# Designing a minibinder against a Sphingomonadaceae DUF4365 protein

The target is a DUF4365 domain-containing protein from Sphingomonadaceae.

Target sequence: MTDLNIISEPAGPAAVDWRTRQLTHQSSARENVFEHILLGQIGAELLDRGVDYDELHSSVDKDGFDVLLEAGNIQRHIQLKVMVKGGKRSDVTIHRRLTNRPSGCVVWLTYDPALRSFCDIRWFGGQPGEPLPELGDRVARHSRANAQGQKAERPDHRIIVARRFERIRDIAGLVDRLFGRVAVDA

Starting binder sequence: SEEEFRRKVKEAYEEEVKGIKTEFNKREFLRKYNAILRFYKQGKIEDLEEGLGLLKTQFEEFSR

This is the structural model for those sequences.
């Protein structure tokens, strides 16, 4: 519970079913919730370190990032990918525009409804101030076939398989990858 | 062109801030405006169109 102003929902089976349906259907509302959860956790970690930060949300899909985040004079263009625990995805699709950003990175999360938090954090990015590692040449395809039974290419997108990601233990480790180890010696 | 970026973004900020109702939200929106200017100077915002788009996105959050 993040706020005392929570509108009370019925506690019965319909409320549980609603939450499960929402989490199993990919929607922009679901993605917004996960983004806010992650940013709150990053913010809480930075606050514990005594580090100020600023964030700007993207207004345009073609920007290639979801959030521009600054802490400790380091800025990151972050693209977020989220799946729900139990899913079997072994890759994600990345917009190439992110490679043109000076410090782009991808954060791939697995959300666990039982924990109401993330149970897996995967990192794909360079050092602070460095752009994304090379994406490779695996072009993404649309998930639905056209009228001829063929899946069209998505030329501005690349497939990055899970083994190219580094697994990160917790939010503190993620903050270290985003901004380095700030304020630890004070 | 940093001067033109700053001038044009300031003009948009001054118009948009009129649509924000509370002093708390105006203060938060001012923080976002200043961040946009800083990120552009640091090379993290590419051009005026991106800067104005980011400003509008933050405005929509604080004008609710």

Every structure and binding outcome described here is a computed prediction, not a measurement.

## 1. E46H+L54A

In the starting binder, loop residue E46 forms a salt bridge with target R101, while L54 in helix 3 grazes target L56 through S59. What does E46H+L54A do?

This design is a far poorer predicted binder, so the start remains the running best. The model cannot place it reliably. A lost charge pair or reduced hydrophobic bulk could be responsible.

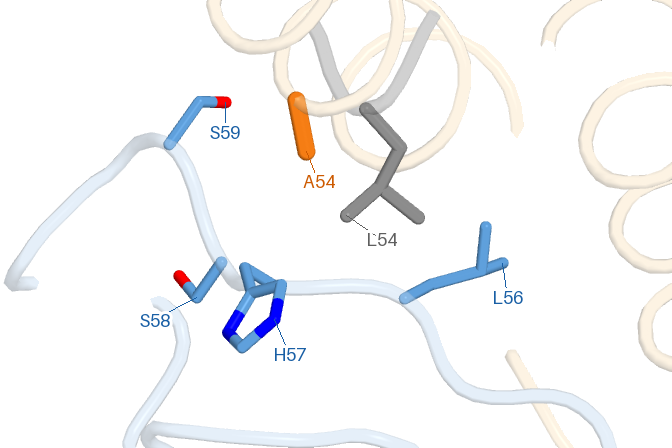
L54A overlaid on the earlier pose, with the old side chain gray, the new one orange and target L56 through S59 blue. Here and below, any dashes link polar atoms that lie close in one sampled model; the description keeps to bonds found in a majority of the models.

## 2. R31Y+E49T

Binder R31 in helix 2 pairs with target D54, and E49 in helix 3 just reaches target K62. How does R31Y+E49T fare?

It is predicted to bind much worse and is dropped. No dependable pose emerges, but tyrosine cannot replace arginine's positive charge beside D54, which may contribute.

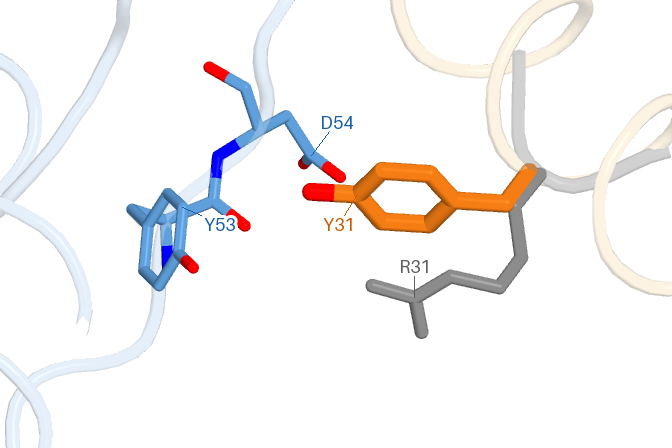
R31Y overlaid on the earlier pose, beside target Y53 and D54.

## 3. A35M+E61R

Binder A35 in helix 2 rests against target D54, and E61 in helix 3 brushes target H57. What follows from A35M+E61R?

The design is a far better predicted binder and becomes the running best. M35 lies along target D54, E55 and L56, while R61 leans on target H57 and hydrogen-bonds to it and H36. Binder K32 and E50 gain salt bridges to target D54 and R97 respectively, though binder R38 loses its bridge to D54. Both longer side chains plausibly cover the target strand more fully, but their contributions cannot be separated.

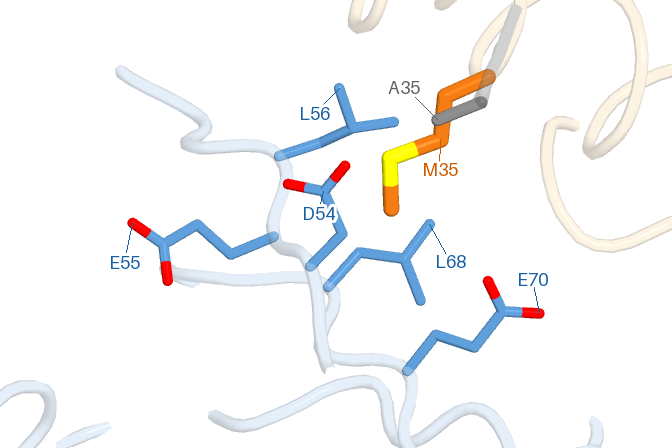
A35M beside target D54, E55, L56, L68 and E70.

## 4. E46L+E49L

Binder E46 now forms salt bridges with target R97 and R101, and binder E49 with target K62. What is the effect of E46L+E49L?

The pair is predicted to be strongly deleterious and is not kept. L46 still touches R101, L49 has no lasting contact, and binder E50 loses its bridge to R97. These basic target residues probably need negative partners, which leucine cannot supply.

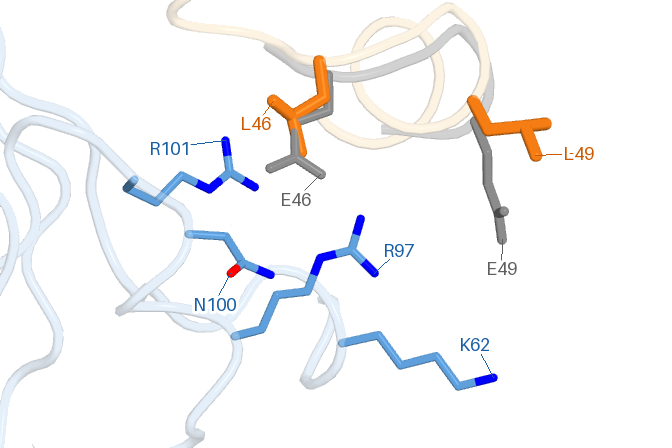
E46L+E49L near target K62, R97, N100 and R101.

## 5. M35Y+K44H

Binder M35 spans target D54 to L56. In the binder's loop, K44 touches and hydrogen-bonds to target Q75 and H77, bonding to the latter through its own backbone. How does M35Y+K44H compare?

By the model, it is less likely to bind, so the running best stands. H44 preserves those contacts and adds target P102. Y35 hydrogen-bonds to D54 but leaves E55 and L56, suggesting that narrower coverage of the strand is a cost.

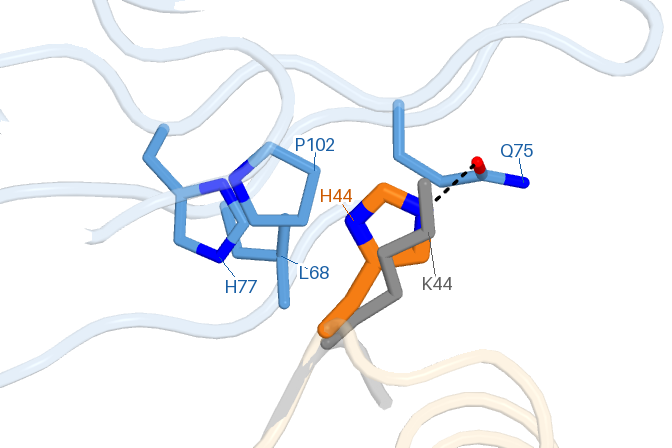
K44H among target L68, Q75, H77 and P102.

## 6. M35R+K44V

With binder M35 still on target D54 to L56, and binder K44 on target Q75 and H77, what does M35R+K44V bring?

The change is predicted to be roughly neutral and is not carried forward. R35 gives up E55 and L56 but forms salt bridges with target D54 and E70. V44 meets target L68 and Q75, keeping the backbone bond to H77. Gains and losses may cancel.

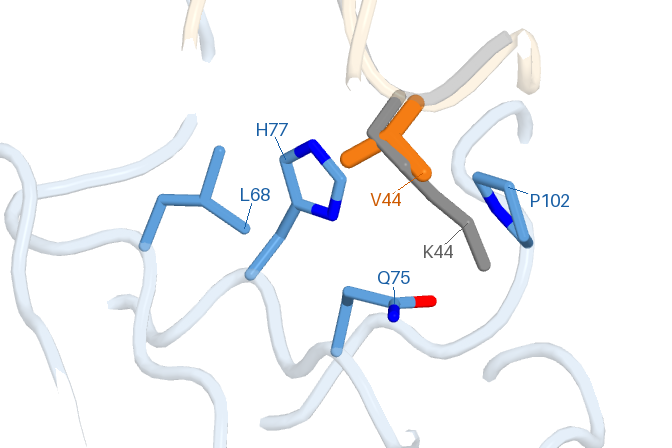
K44V among target L68, Q75, H77 and P102.

## 7. E50N+T57I

In binder helix 3, E50 pairs with target R97 and R101 while lying near the like-charged D63. Binder T57 touches target H57 and S58 and hydrogen-bonds to S59. What happens with E50N+T57I?

Predicted binding is far worse, and the design is discarded. Its pose is uncertain, but asparagine lacks the charge and isoleucine the hydroxyl, and either loss could matter.

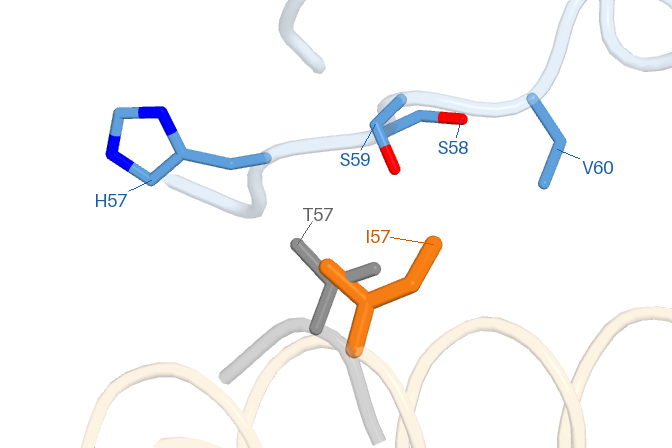
T57I beside target H57, S58, S59 and V60.

## 8. M35A+F39E

Binder F39 in helix 2 nestles against target L56, L68, E70 and Q75, while binder M35 covers target D54 to L56. Where does M35A+F39E lead?

It gives a much poorer predicted binder and is set aside. The model finds no trustworthy placement. Glutamate beside two leucines and acidic E70 is probably unfavorable, and alanine shortens the reach along the strand.

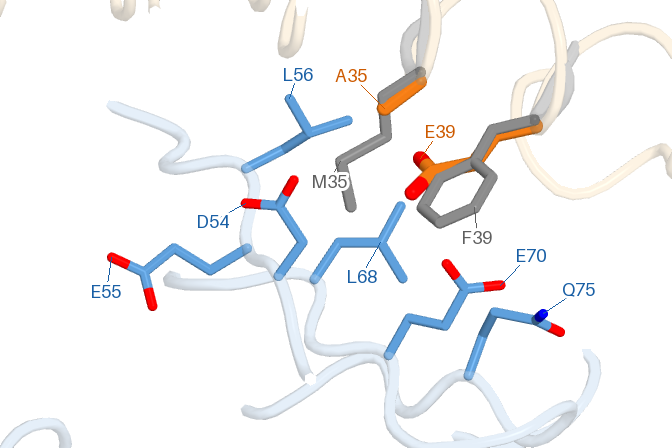
M35A+F39E overlaid on the earlier pose, near target D54 to L56, L68, E70 and Q75.

## 9. K44I+E60K

Binder K44 hydrogen-bonds to target Q75 and H77, whereas E60 in helix 3 has no consistent target partner. What does K44I+E60K do?

This design is predicted to bind better and becomes the running best. I44 gives up the Q75 hydrogen bond but fits against target L68, Q75 and P102, retaining the backbone bond to H77. A branched hydrophobic side chain seems to suit this partly nonpolar patch. K60 finds no steady partner, though its charge reversal could also contribute.

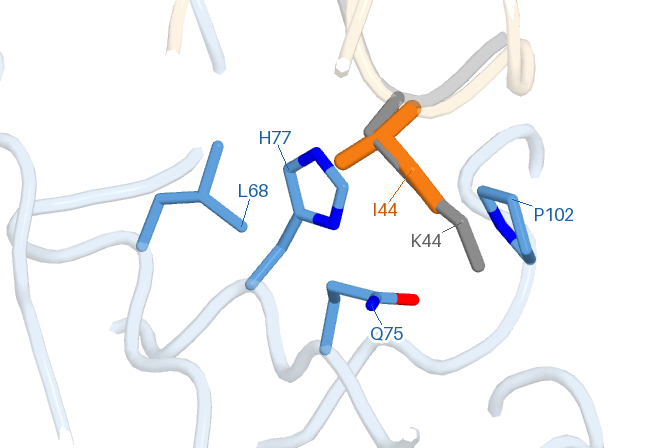
K44I among target L68, Q75, H77 and P102.

## 10. R38Q+E50S

Binder R38 in helix 2 pairs with target E70, and binder E50 with target R97 and R101, close to D63. How does R38Q+E50S fare?

The model rates it far less likely to bind, and it is dropped. S50 hydrogen-bonds to D63, while Q38 makes no stable contact. Relieving repulsion near D63 apparently cannot repay the salt bridges lost at both positions.

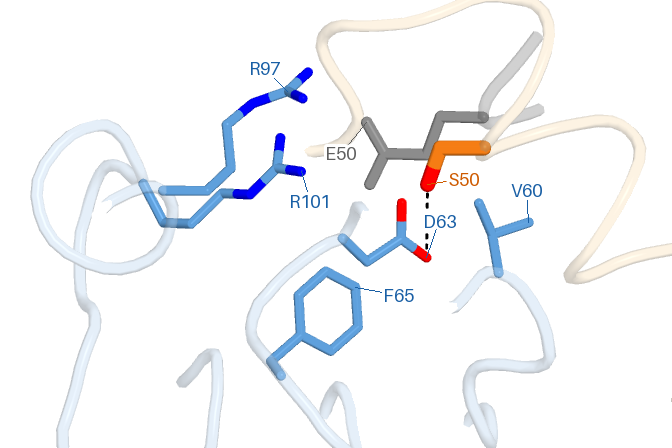
E50S near target D63, F65, R97 and R101.

## 11. M35F+I44N

Binder M35 lies on target D54 to L56, and binder I44 on target L68, Q75 and P102. What comes of M35F+I44N?

The substitutions are predicted to be highly deleterious and are not kept. F35 extends its reach to target L68, L69 and E70, but binder F39 loses target L56. N44 trades packing for hydrogen bonds to target Q75 and R101, keeping the one to H77. The new ring may crowd F39, or the loop may miss its hydrophobic contact.

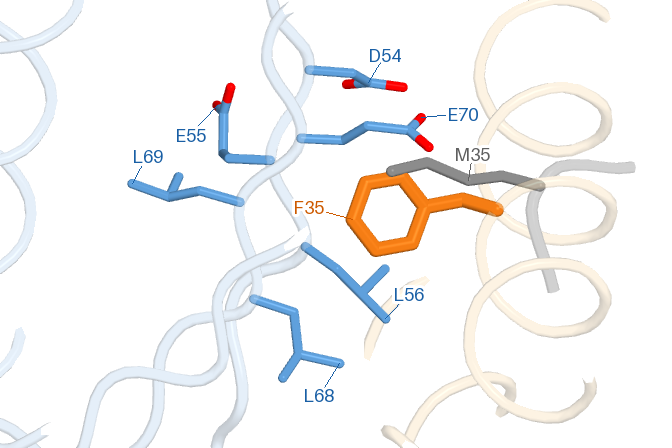
M35F beside target D54 to L56 and L68 to E70.

## 12. F39A+Q58A

Binder F39 contacts target L56, L68, E70 and Q75. In helix 3, binder Q58 touches target L56 and hydrogen-bonds to the H57 backbone. What is the effect of F39A+Q58A?

The design is predicted to bind far worse, leaving the running best in place. A39 only skims L68 and Q75, and A58 has no lasting contact. Binder M35 spreads to target L68 and L69, but probably cannot replace the packing removed around L56.

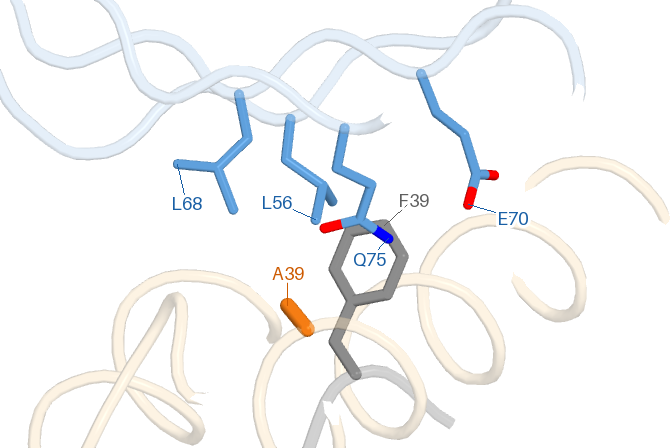
F39A facing target L56, L68, E70 and Q75.

## 13. M35V+R61F

Binder M35 covers target D54 to L56, and binder R61 rests on and hydrogen-bonds to target H57. How does M35V+R61F compare?

It is a poorer predicted binder and is not retained. V35 reaches only L56, and F61 touches H57 without a hydrogen bond. Shorter reach, the missing bond or both may explain the decline.

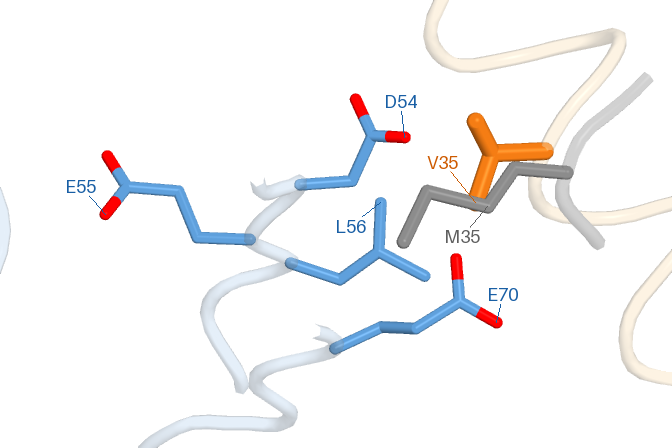
M35V beside target D54, E55, L56 and E70.

## 14. M35R+T57S

Binder T57 sits against target H57 and S58 and bonds to S59, while binder M35 spans target D54 to L56. What does M35R+T57S bring?

Binding is less likely, by the model, so the running best stays. R35 again pairs with target D54 and E70. S57 bonds to the H57 backbone but loses threonine's contacts. Since M35R appeared in a neutral pair earlier, T57S may be the cost, although K44V could have masked a penalty there.

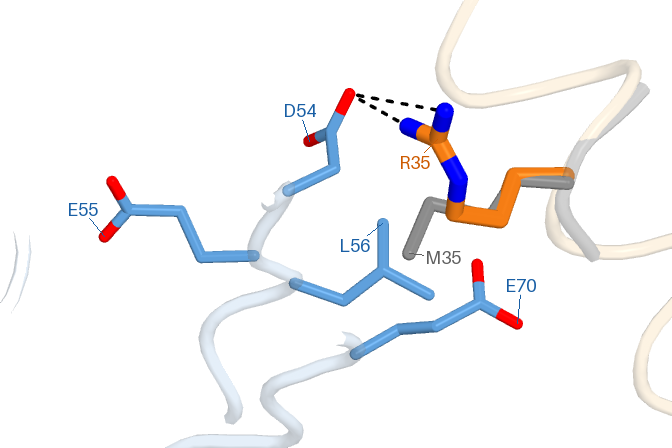
M35R beside target D54, E55, L56 and E70.

## 15. F39S+R61A

Binder F39 sits against target L56, L68, E70 and Q75, and binder R61 engages target H57. What happens with F39S+R61A?

The result is a much poorer predicted binder, which is discarded. No reliable pose is available, but both small replacements presumably leave too little surface against the target strands.

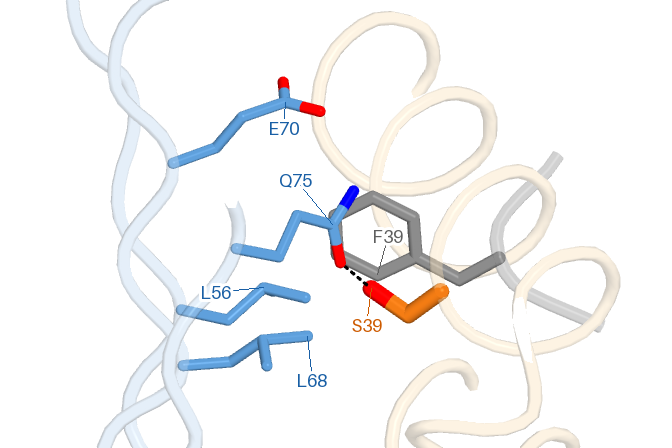
F39S facing target L56, L68, E70 and Q75.

## 16. R38V+E50L

Binder R38 bridges to target E70, and binder E50 to target R97 and R101. Where does R38V+E50L lead?

The pair is predicted to be severely deleterious and is dropped. V38 touches target Q75, and L50 meets target D63 and F65. Meanwhile, binder F39 loses target L56, and binder I44 loses target L68 and its bond to H77. The salt bridges may help hold the hydrophobic contacts in register.

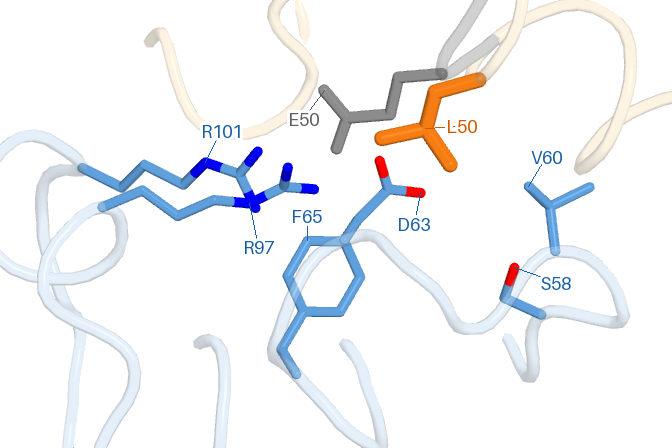
E50L near target D63, F65, R97 and R101.

## 17. F39Q+R61Y

With binder F39 against target L56, L68, E70 and Q75, and binder R61 bonded to target H57, how does F39Q+R61Y fare?

It is predicted to bind much worse and is not kept. Y61 preserves both kinds of contact with H57. Q39 touches L68 and hydrogen-bonds to E70 but leaves L56 and Q75, and binder I44 loses target L68 and its bond to H77. This points toward the missing phenyl ring, without isolating it.

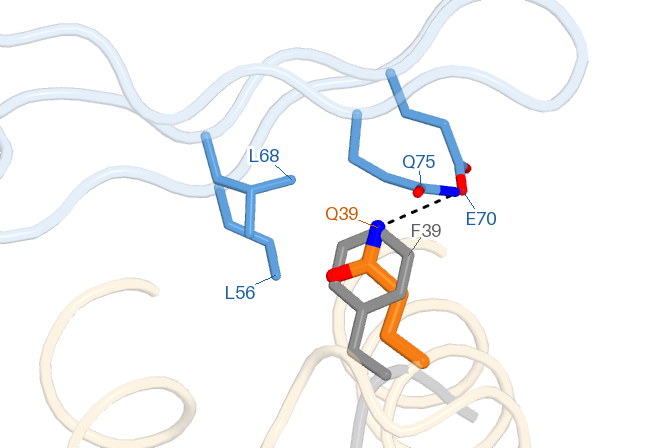
F39Q facing target L56, L68, E70 and Q75.

## What the target wants from a binder

The best overall is design 9, carrying A35M+K44I+E60K+R61 in place of the starting A35, K44, E60 and E61. It is a far better predicted binder than the start, with a confidently modelled interface.

Final binder sequence: SEEEFRRKVKEAYEEEVKGIKTEFNKREFLRKYNMILRFYKQGIIEDLEEGLGLLKTQFKRFSR

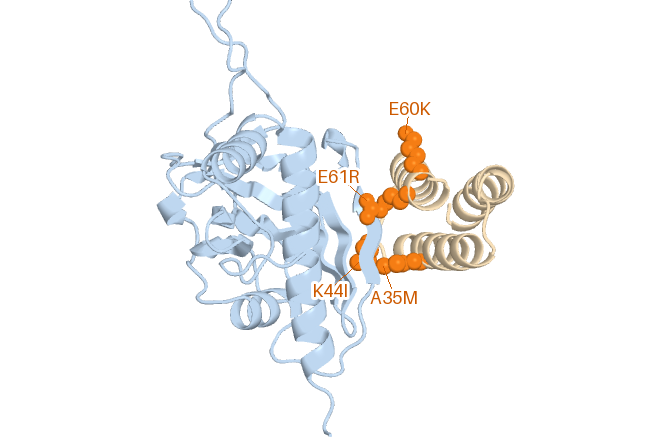
The final complex, with the target pale blue, the binder pale orange and the substituted side chains as orange spheres.

Substitutions came in pairs, so preferences at single positions are inferences. The predictions favor a hydrophobic center on the binder: aromatic F39 against target L56 and L68, flexible M35 along target D54 to L56, and branched I44 near target L68 and P102, its backbone bonded to H77.

Around this center, they favor complementary charges. Binder R31, K32 and R38 face target D54 and E70, while binder E46, D47, E49 and E50 face target K62, R97 and R101. Binder T57, Q58 and R61 add packing and hydrogen bonds along target L56 to S59.

The predictions disfavor small or polar residues at binder position 39, aromatic or short ones at 35, and giving up the flanking salt bridges, even in exchange for new contacts.